User: The target is a YlbF family regulator from Streptococcus halichoeri: MSDYELALAHLITRLKQHPSILAYHAAKQELYQLPALSKKAYEMKVKQQDGIIFTHIAKDLAAEQSLQRAQSLARELDQHPLVEAYRAKMQDASDLLHHITQMIEEELNKEF
The starting minibinder is: MDDDDFDDLIELFLEATEKWHDRKEKKKKGKKKREEDEDDDDDEEKKVFKKKIKEVIPILRGLL

Co-folded model of the target and the binder:
């Protein structure tokens, strides 16, 4: 392996061990082990698509009912503690990776 | 940032990328006369180096 490939692998390995990245993957795994949430998310997406279809064919009452059901399911999902935890950990992990990207770009600007 | 170690890791990564780039440029220079093209080659070398570094960005996003 080249020095570049070794250094990149080292950086990636240390990032994978970072508490924010580990917490994100743990929260994601815990959320995805709940089939009831997956079913609810699927139904929400189906009702959103039904609402778009019914609007397109001018079935306004059916569209309204479908979108109201989708919104109700979305609110239930947003209130679930594991969904809230997953979104918070995803934001933390994304903030870390953005910070790493900024540090790389800042060091590149110093070289030039 | 919570972990100060990443400053050192990023510097090591950039140093390793510079070494890779220098070896690539030595191979290039062995095949090309440089005395009149040096200014243009310097701009191209910086673009190749930056492109190599920027290839890491999608890899970082793949951690999520």
């Amino acid at each position: 392996m080249s020095d570049y490939e070794l250094a990149l692998a080292h950086l990636i390995t240390r990032l994978k061990q970072h508490p924010s990245i580990l917490a994100y993957h743990a929260a994601k795994q815990e959320l995805y082990q709940l089939p009831a949430l997956s079913k609810k998310a699927y139904e929400m997406k189906v009702k959103q698509q039904d609402g778009i279809i019914f609007t397109h064919i001018a079935k306004d009452l059916a569209a309204e009912q479908s979108l109201q059901r989708a919104q109700s399911l979305a609110r239930e999902l947003d209130q679930h503690p594991l969904v809230e935890a997953y979104r918070a950990k995803m934001q933390d992990a994304s903030d870390l990776l953005h910070h790493i990207t900024q540090m790389i770009e800042e060091e590149l600007n110093k070289e030039f | 940032m919570d972990d100060d170690d990443f400053d050192d890791l990023i510097e090591l990564f950039l140093e390793a990328t510079e070494k890779w780039h220098d070896r690539k440029e030595k191979k290039k220079k062995g095949k090309k006369k440089r005395e009149e093209d040096e200014d243009d080659d310097d701009d191209e070398e910086k673009k190749v180096f930056k492109k190599k570094i920027k290839e890491v960005i999608p890899i970082l996003r793949g951690l999520l």

Reply: Every structure and binding outcome here is computed, not measured.

User: What happens if the binder takes F to H at position 13, K to R at 46, V to A at 56 and I to E at 57?

Reply: Predicted affinity falls sharply, and no reliable pose emerges. In the parent sequence, F13 rests against target Y4, A7 and L8, K46 against F112, V56 against L8 and I57 against T101. Making these largely hydrophobic contacts smaller or more polar probably weakens them.

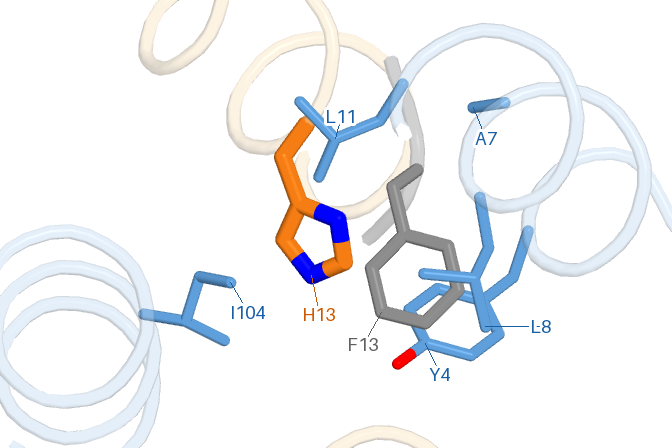
F to H at position 13 near target Y4, A7 and L8, with the old side chain gray, the new orange and the target blue. Throughout, dashed lines are the polar contacts of just the one model drawn; only those that persist from model to model count as bonds in the text.

User: What about L to R at position 9 and A to L at 16?

Reply: This mutant is far less likely to bind, by the model, and has no dependable pose. Binder L9 lies against target H10, L11 and R14, where arginine could meet repulsion. Leucine at 16 might crowd target D3.

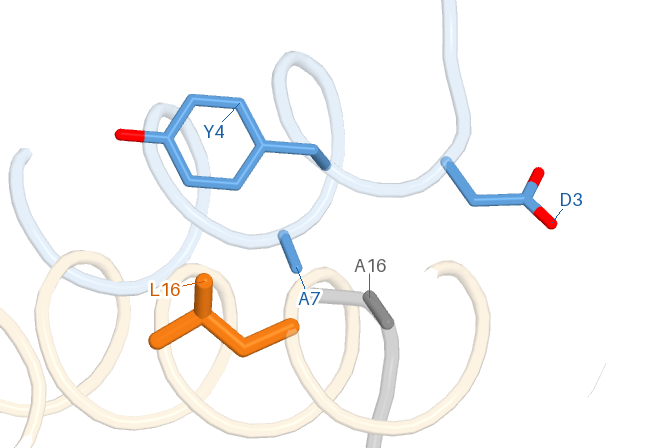
A to L at position 16, overlaid on the parent pose by target D3, Y4 and A7.

User: And F to M at position 13 with K to Q at 52?

Reply: The pair is predicted to be very damaging, leaving the placement uncertain. Methionine lacks the flat ring that F13 sets against target Y4, A7 and L8. Binder K52 also contacts Y4, so both mutations may loosen the same patch.

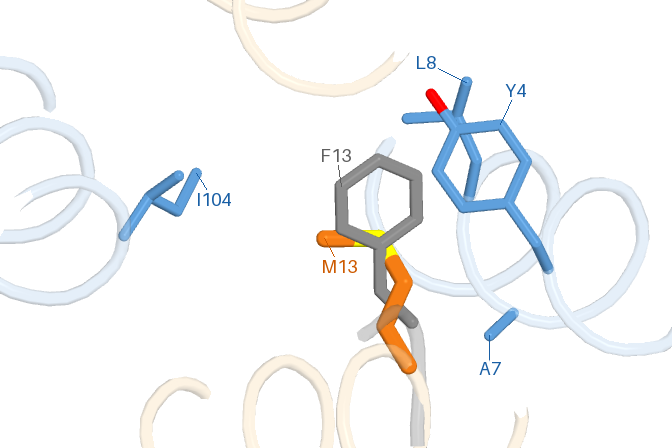
F to M at position 13, with target Y4, A7, L8 and I104.

User: How about H to L at position 21 and E to R at 25?

Reply: Predicted affinity increases, and this becomes the parent sequence. Neither position steadily touches the target before or after, and binder I10 loses target I100, so contacts do not explain the gain. The mutations might stabilize the binder's first helix.

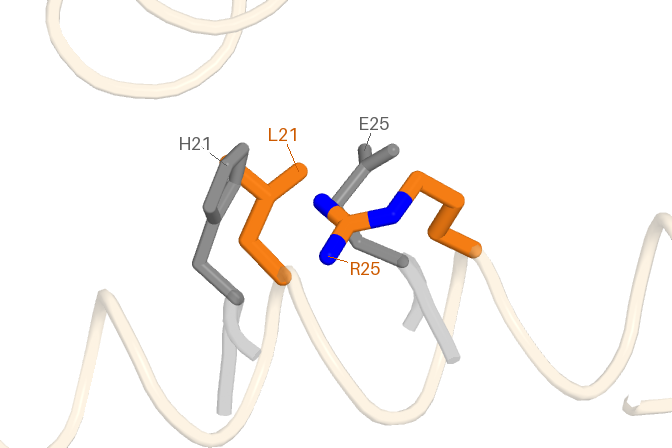
H to L at position 21 and E to R at 25, with no target residue close enough to draw.

User: What do R to G at position 34 and L to V at 64 do?

Reply: They are predicted to be tolerated, with no real gain, so the parent sequence stays. Binder position 34 is in a loop without steady target contact. At the binder's tip, V64 keeps target Y24 and L97 and trades S94 for A93, but loses the backbone hydrogen bond to Y24, which therefore seems dispensable.

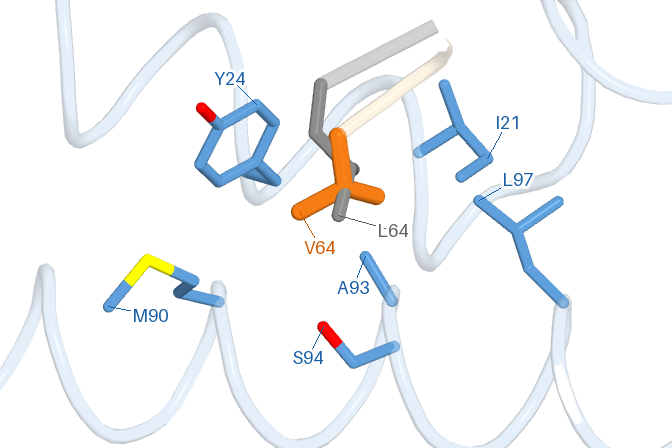
L to V at position 64, with target Y24, A93, S94 and L97.

User: Suppose we make I to F at position 10, F to V at 13, L to F at 63 and L to I at 64?

Reply: Predicted affinity decreases greatly. Binder F63 and I64 preserve the old contacts, and F10 keeps target M103 and I104 while losing E107. V13, however, leaves target Y4, A7 and L8 for L11. That shrunken side chain is a plausible cause, though it is not isolated.

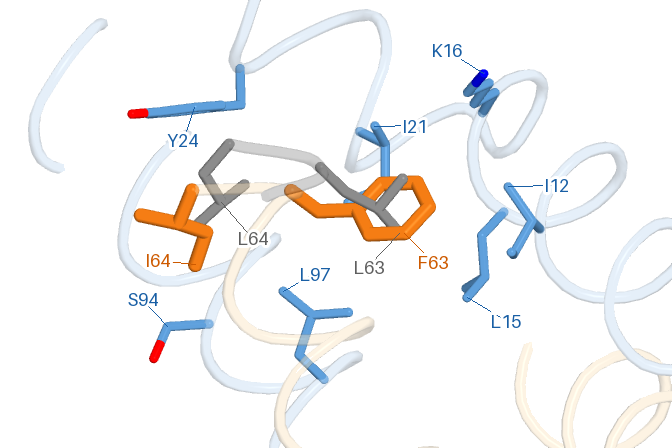
L to F at position 63 and L to I at 64, with target L15, K16, Y24 and L97.

User: Next, D to Y at position 7, A to N at 16, E to N at 18 and F to V at 49?

Reply: These are expected to reduce affinity severely. Binder Y7 still meets target M103, N16 adds A7, and N18 swaps a like-charge approach to E111 for a hydrogen bond to E107. But V49 gives up the phenylalanine's packing on target L108 and F112, which may outweigh those polar gains.

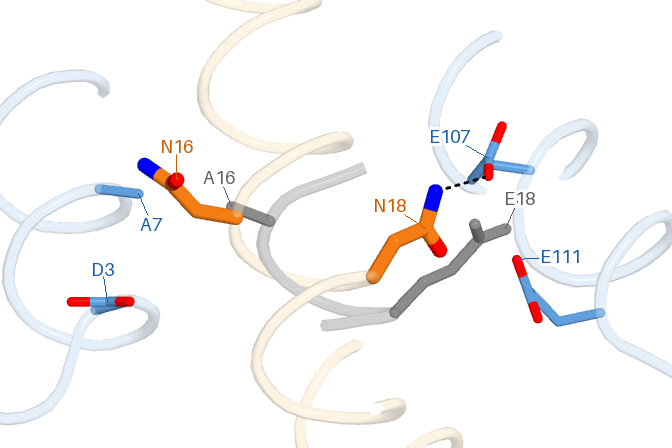
A to N at position 16 and E to N at 18, with the old binder overlaid on the new pose by target D3, A7, E107 and E111.

User: What of D to E at position 2 and L to P at 60?

Reply: Predicted affinity plunges, and no credible pose remains. Binder D2 only grazes target H18, and L60 sits loosely by I12, L15, L97, I100 and T101. Proline cannot donate a backbone hydrogen bond and probably disrupts the second helix there.

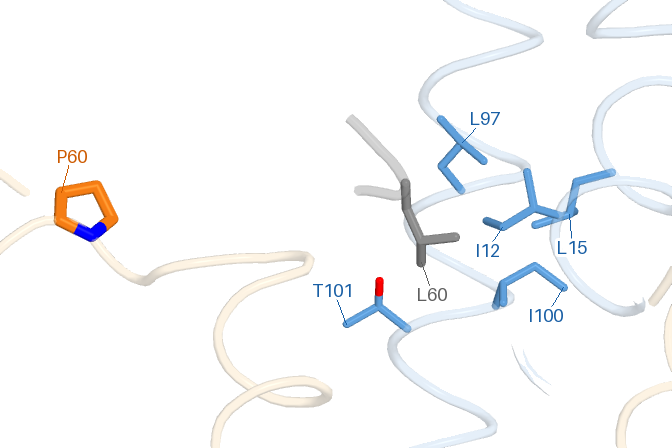
L to P at position 60, overlaid on the parent pose by target L15, L97 and I100.

User: How do K to R at position 19, I to K at 53, and L to V at both 63 and 64 fare?

Reply: By the model, binding becomes much less likely, with no settled pose. Binder K19 hardly reaches the target, and V64 was tolerated earlier. Suspicion falls on K53, a charge where isoleucine covers target L108, and V63, shorter than the leucine spanning target L15, K16 and L97.

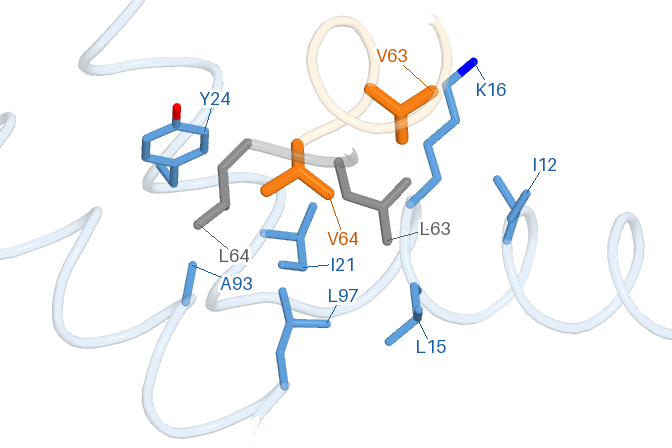
L to V at positions 63 and 64, with target L15, K16, Y24 and L97.

User: And F to V at position 6, I to A at 10, K to E at 46 and V to A at 56?

Reply: Predicted affinity falls. Binder V6 retains target L15 and I100 but loses L11, R14 and H18, while A10 exchanges I104 and E107 for I100. E46 slips from target F112, and A56 keeps L8. Smaller side chains probably bury less hydrophobic surface.

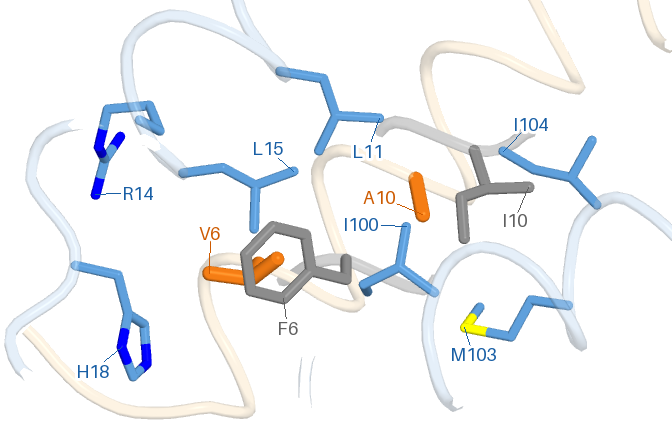
F to V at position 6 and I to A at 10, with target L11, R14, I100 and I104.

User: What about I to R at position 10 with T to L at 17?

Reply: The combination is predicted to be highly damaging. Binder R10 holds only target M103, and L17 loses Y4. The salt bridge from binder D5 to target R14 also breaks, and F6 leaves L11 and R14. A charge beside target I104 may be displacing the first helix.

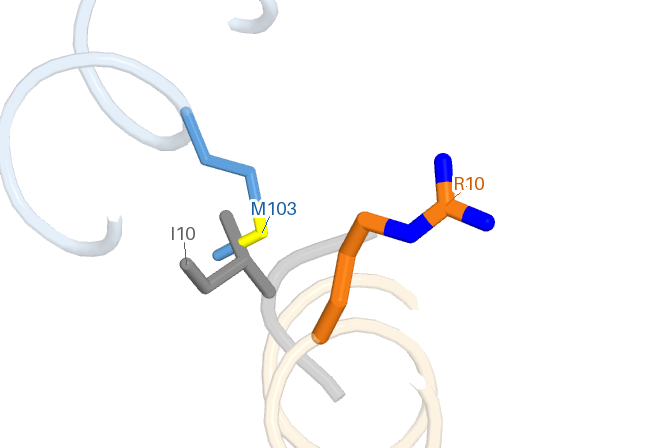
I to R at position 10, with the old binder overlaid on the new pose by target M103.

User: Try A to G at position 16, K to E at 52, L to Q at 63 and L to I at 64.

Reply: Predicted affinity drops steeply, without a trustworthy pose. Glycine can destabilize a helix, E52 reverses the charge beside target Y4, and Q63 brings a polar group to target L15 and L97. Any of these could contribute.

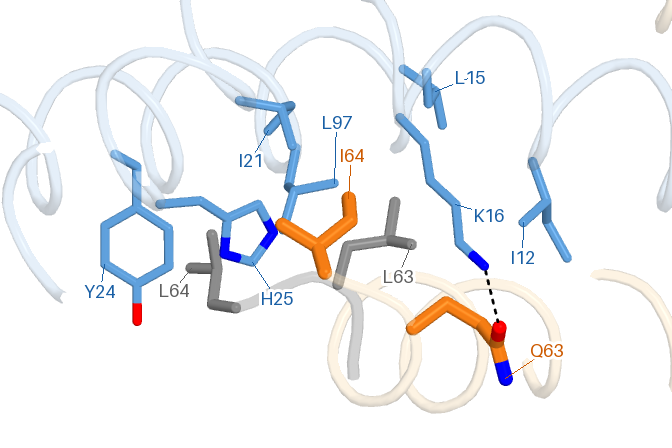
L to Q at position 63 and L to I at 64, with target L15, K16, Y24 and L97.

User: What follows from L to Q at position 12 and A to Y at 16?

Reply: This mutant is less likely to bind, by the model. Binder position 12 loses its faint touch on target A7, while Y16 reaches A7 as well as D3. Target L11 passes from binder F6 to F13, suggesting that the added bulk nudges the helix.

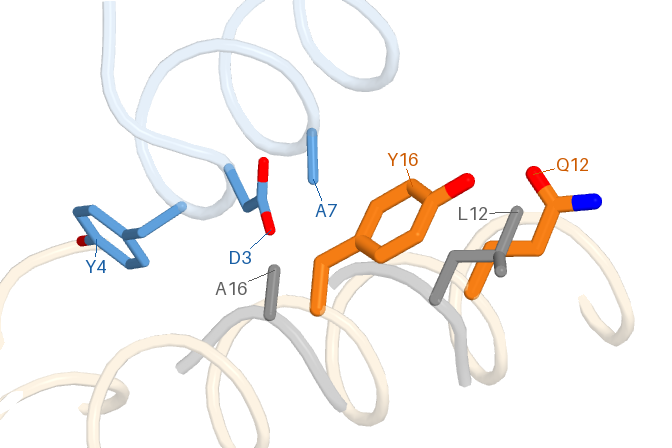
L to Q at position 12 and A to Y at 16, with target D3, Y4 and A7.

User: And D to T at position 3 with K to L at 52?

Reply: Predicted affinity decreases. Binder T3 keeps the hydrogen bond to target H99 and adds packing there, and L52 still lies against target Y4. The contacts leave this loss unexplained.

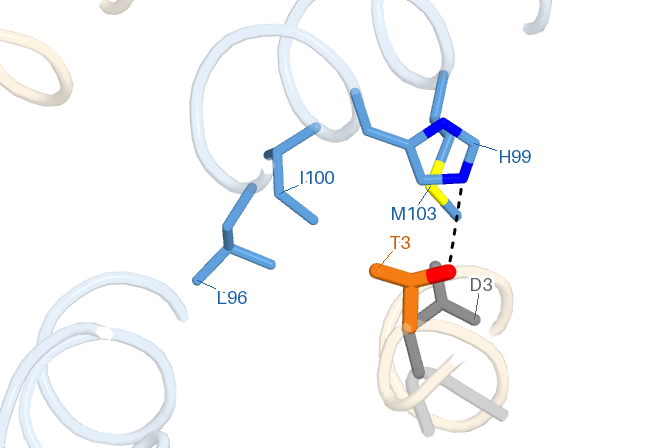
D to T at position 3, with target H99 and M103.

User: How about F to W at position 13, W to F at 20, L to V at 60 and L to V at 64?

Reply: Predicted affinity rises, making this the new parent sequence. Binder W13 gives up target Y4 but keeps A7 and L8 and adds L11 and I104, bridging two target helices. F20 stays on target Y4, which now hydrogen-bonds to binder K52. V60 settles against target L15, L97 and I100, where leucine was loose, and V64 meets Y24, A93 and L97. Better hydrophobic filling is a likely reason, though no single mutation can take the credit.

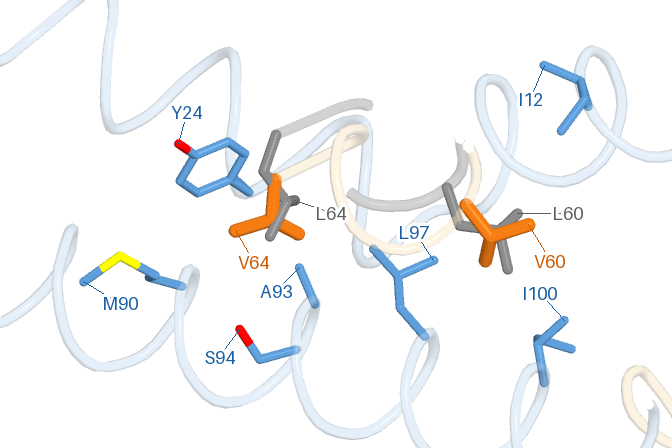
L to V at positions 60 and 64, with target Y24, A93, L97 and I100.

User: What about D to E at position 3, L to D at 9, L to S at 12 and A to S at 16?

Reply: They are expected to reduce affinity drastically, and the pose becomes unreliable. Binder D3 and L12 are peripheral, but L9 covers target L11 and R14, and A16 meets D3 and Y4. Aspartate could pair with R14, yet it suits neither L11 nor a helix well.

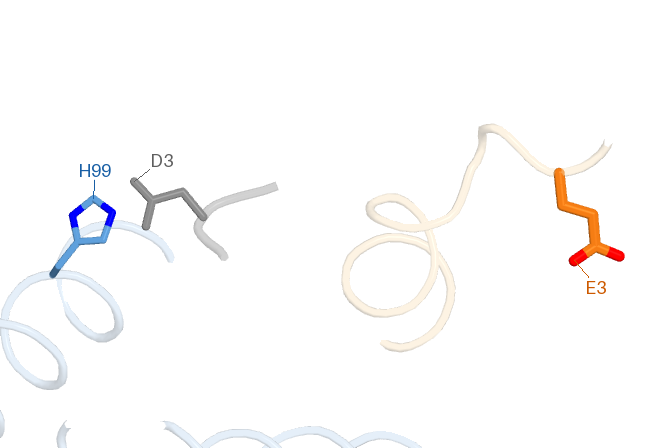
D to E at position 3, overlaid on the parent pose by target H99.

User: And R to Y at position 61 with L to V at 63?

Reply: Predicted affinity falls a long way, with no convincing pose. Binder R61 merely brushes target L97 and T101, whereas L63 nestles against L15, K16 and L97 and bonds through its backbone to H25. Valine may fill that site poorly, though the tyrosine could also matter.

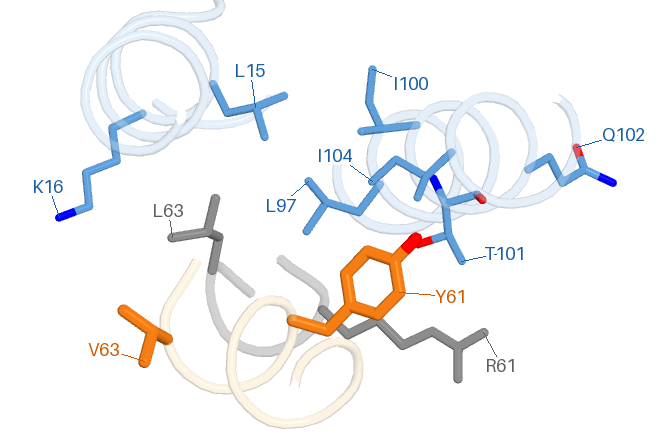
R to Y at position 61 and L to V at 63, overlaid on the parent pose by target L15, K16, L97 and T101.

User: What do D to T at position 3 and F to K at 49 give?

Reply: The mutant is predicted to be strongly damaging and cannot be placed reliably. Binder D3 only skims target H99 and M103, while F49 covers L108. Losing that ring probably hurts, although T3 also appeared in an earlier unfavorable mutant.

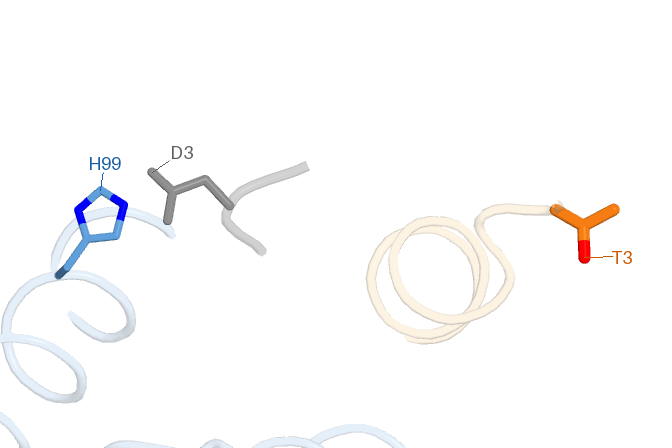
D to T at position 3, overlaid on the parent pose by target H99.

User: Which design comes out best, and what does this target want?

Reply: The best carries W13, F20, L21, R25, V60 and V64, and is far more likely to bind than the start, by the model: MDDDDFDDLIELWLEATEKFLDRKRKKKKGKKKREEDEDDDDDEEKKVFKKKIKEVIPIVRGLV

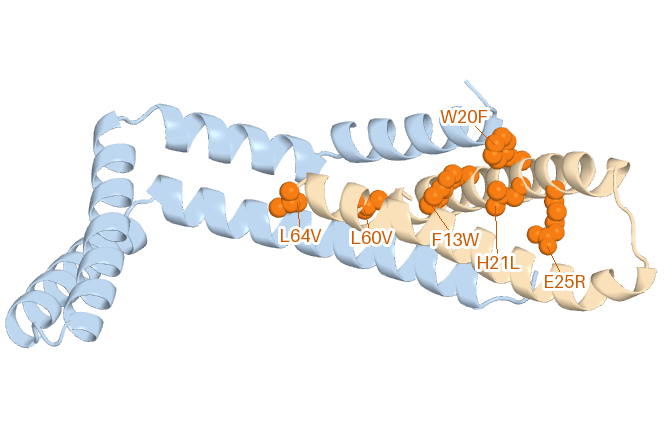
The final complex, with the target pale blue, the binder pale orange and changed side chains as orange spheres.

The predictions favor a broad hydrophobic face, though grouped mutations make each position's role an inference. On the binder's first helix, that means F6, L9 and I10 over target L11, L15, I100 and I104, a large aromatic at 13 between L8 and I104, and small A16 beside D3 and Y4. Binder D5 pairs with target R14, and K52 bonds to Y4. Along the second helix, they favor F49 and I53 on target L108, V56 on L8, I57 on T101, and V60, L63 and V64 around L97. They disfavor charged, polar or much smaller replacements at 6, 9, 10, 13, 49, 53 and 63, extra bulk at 16, and proline at 60.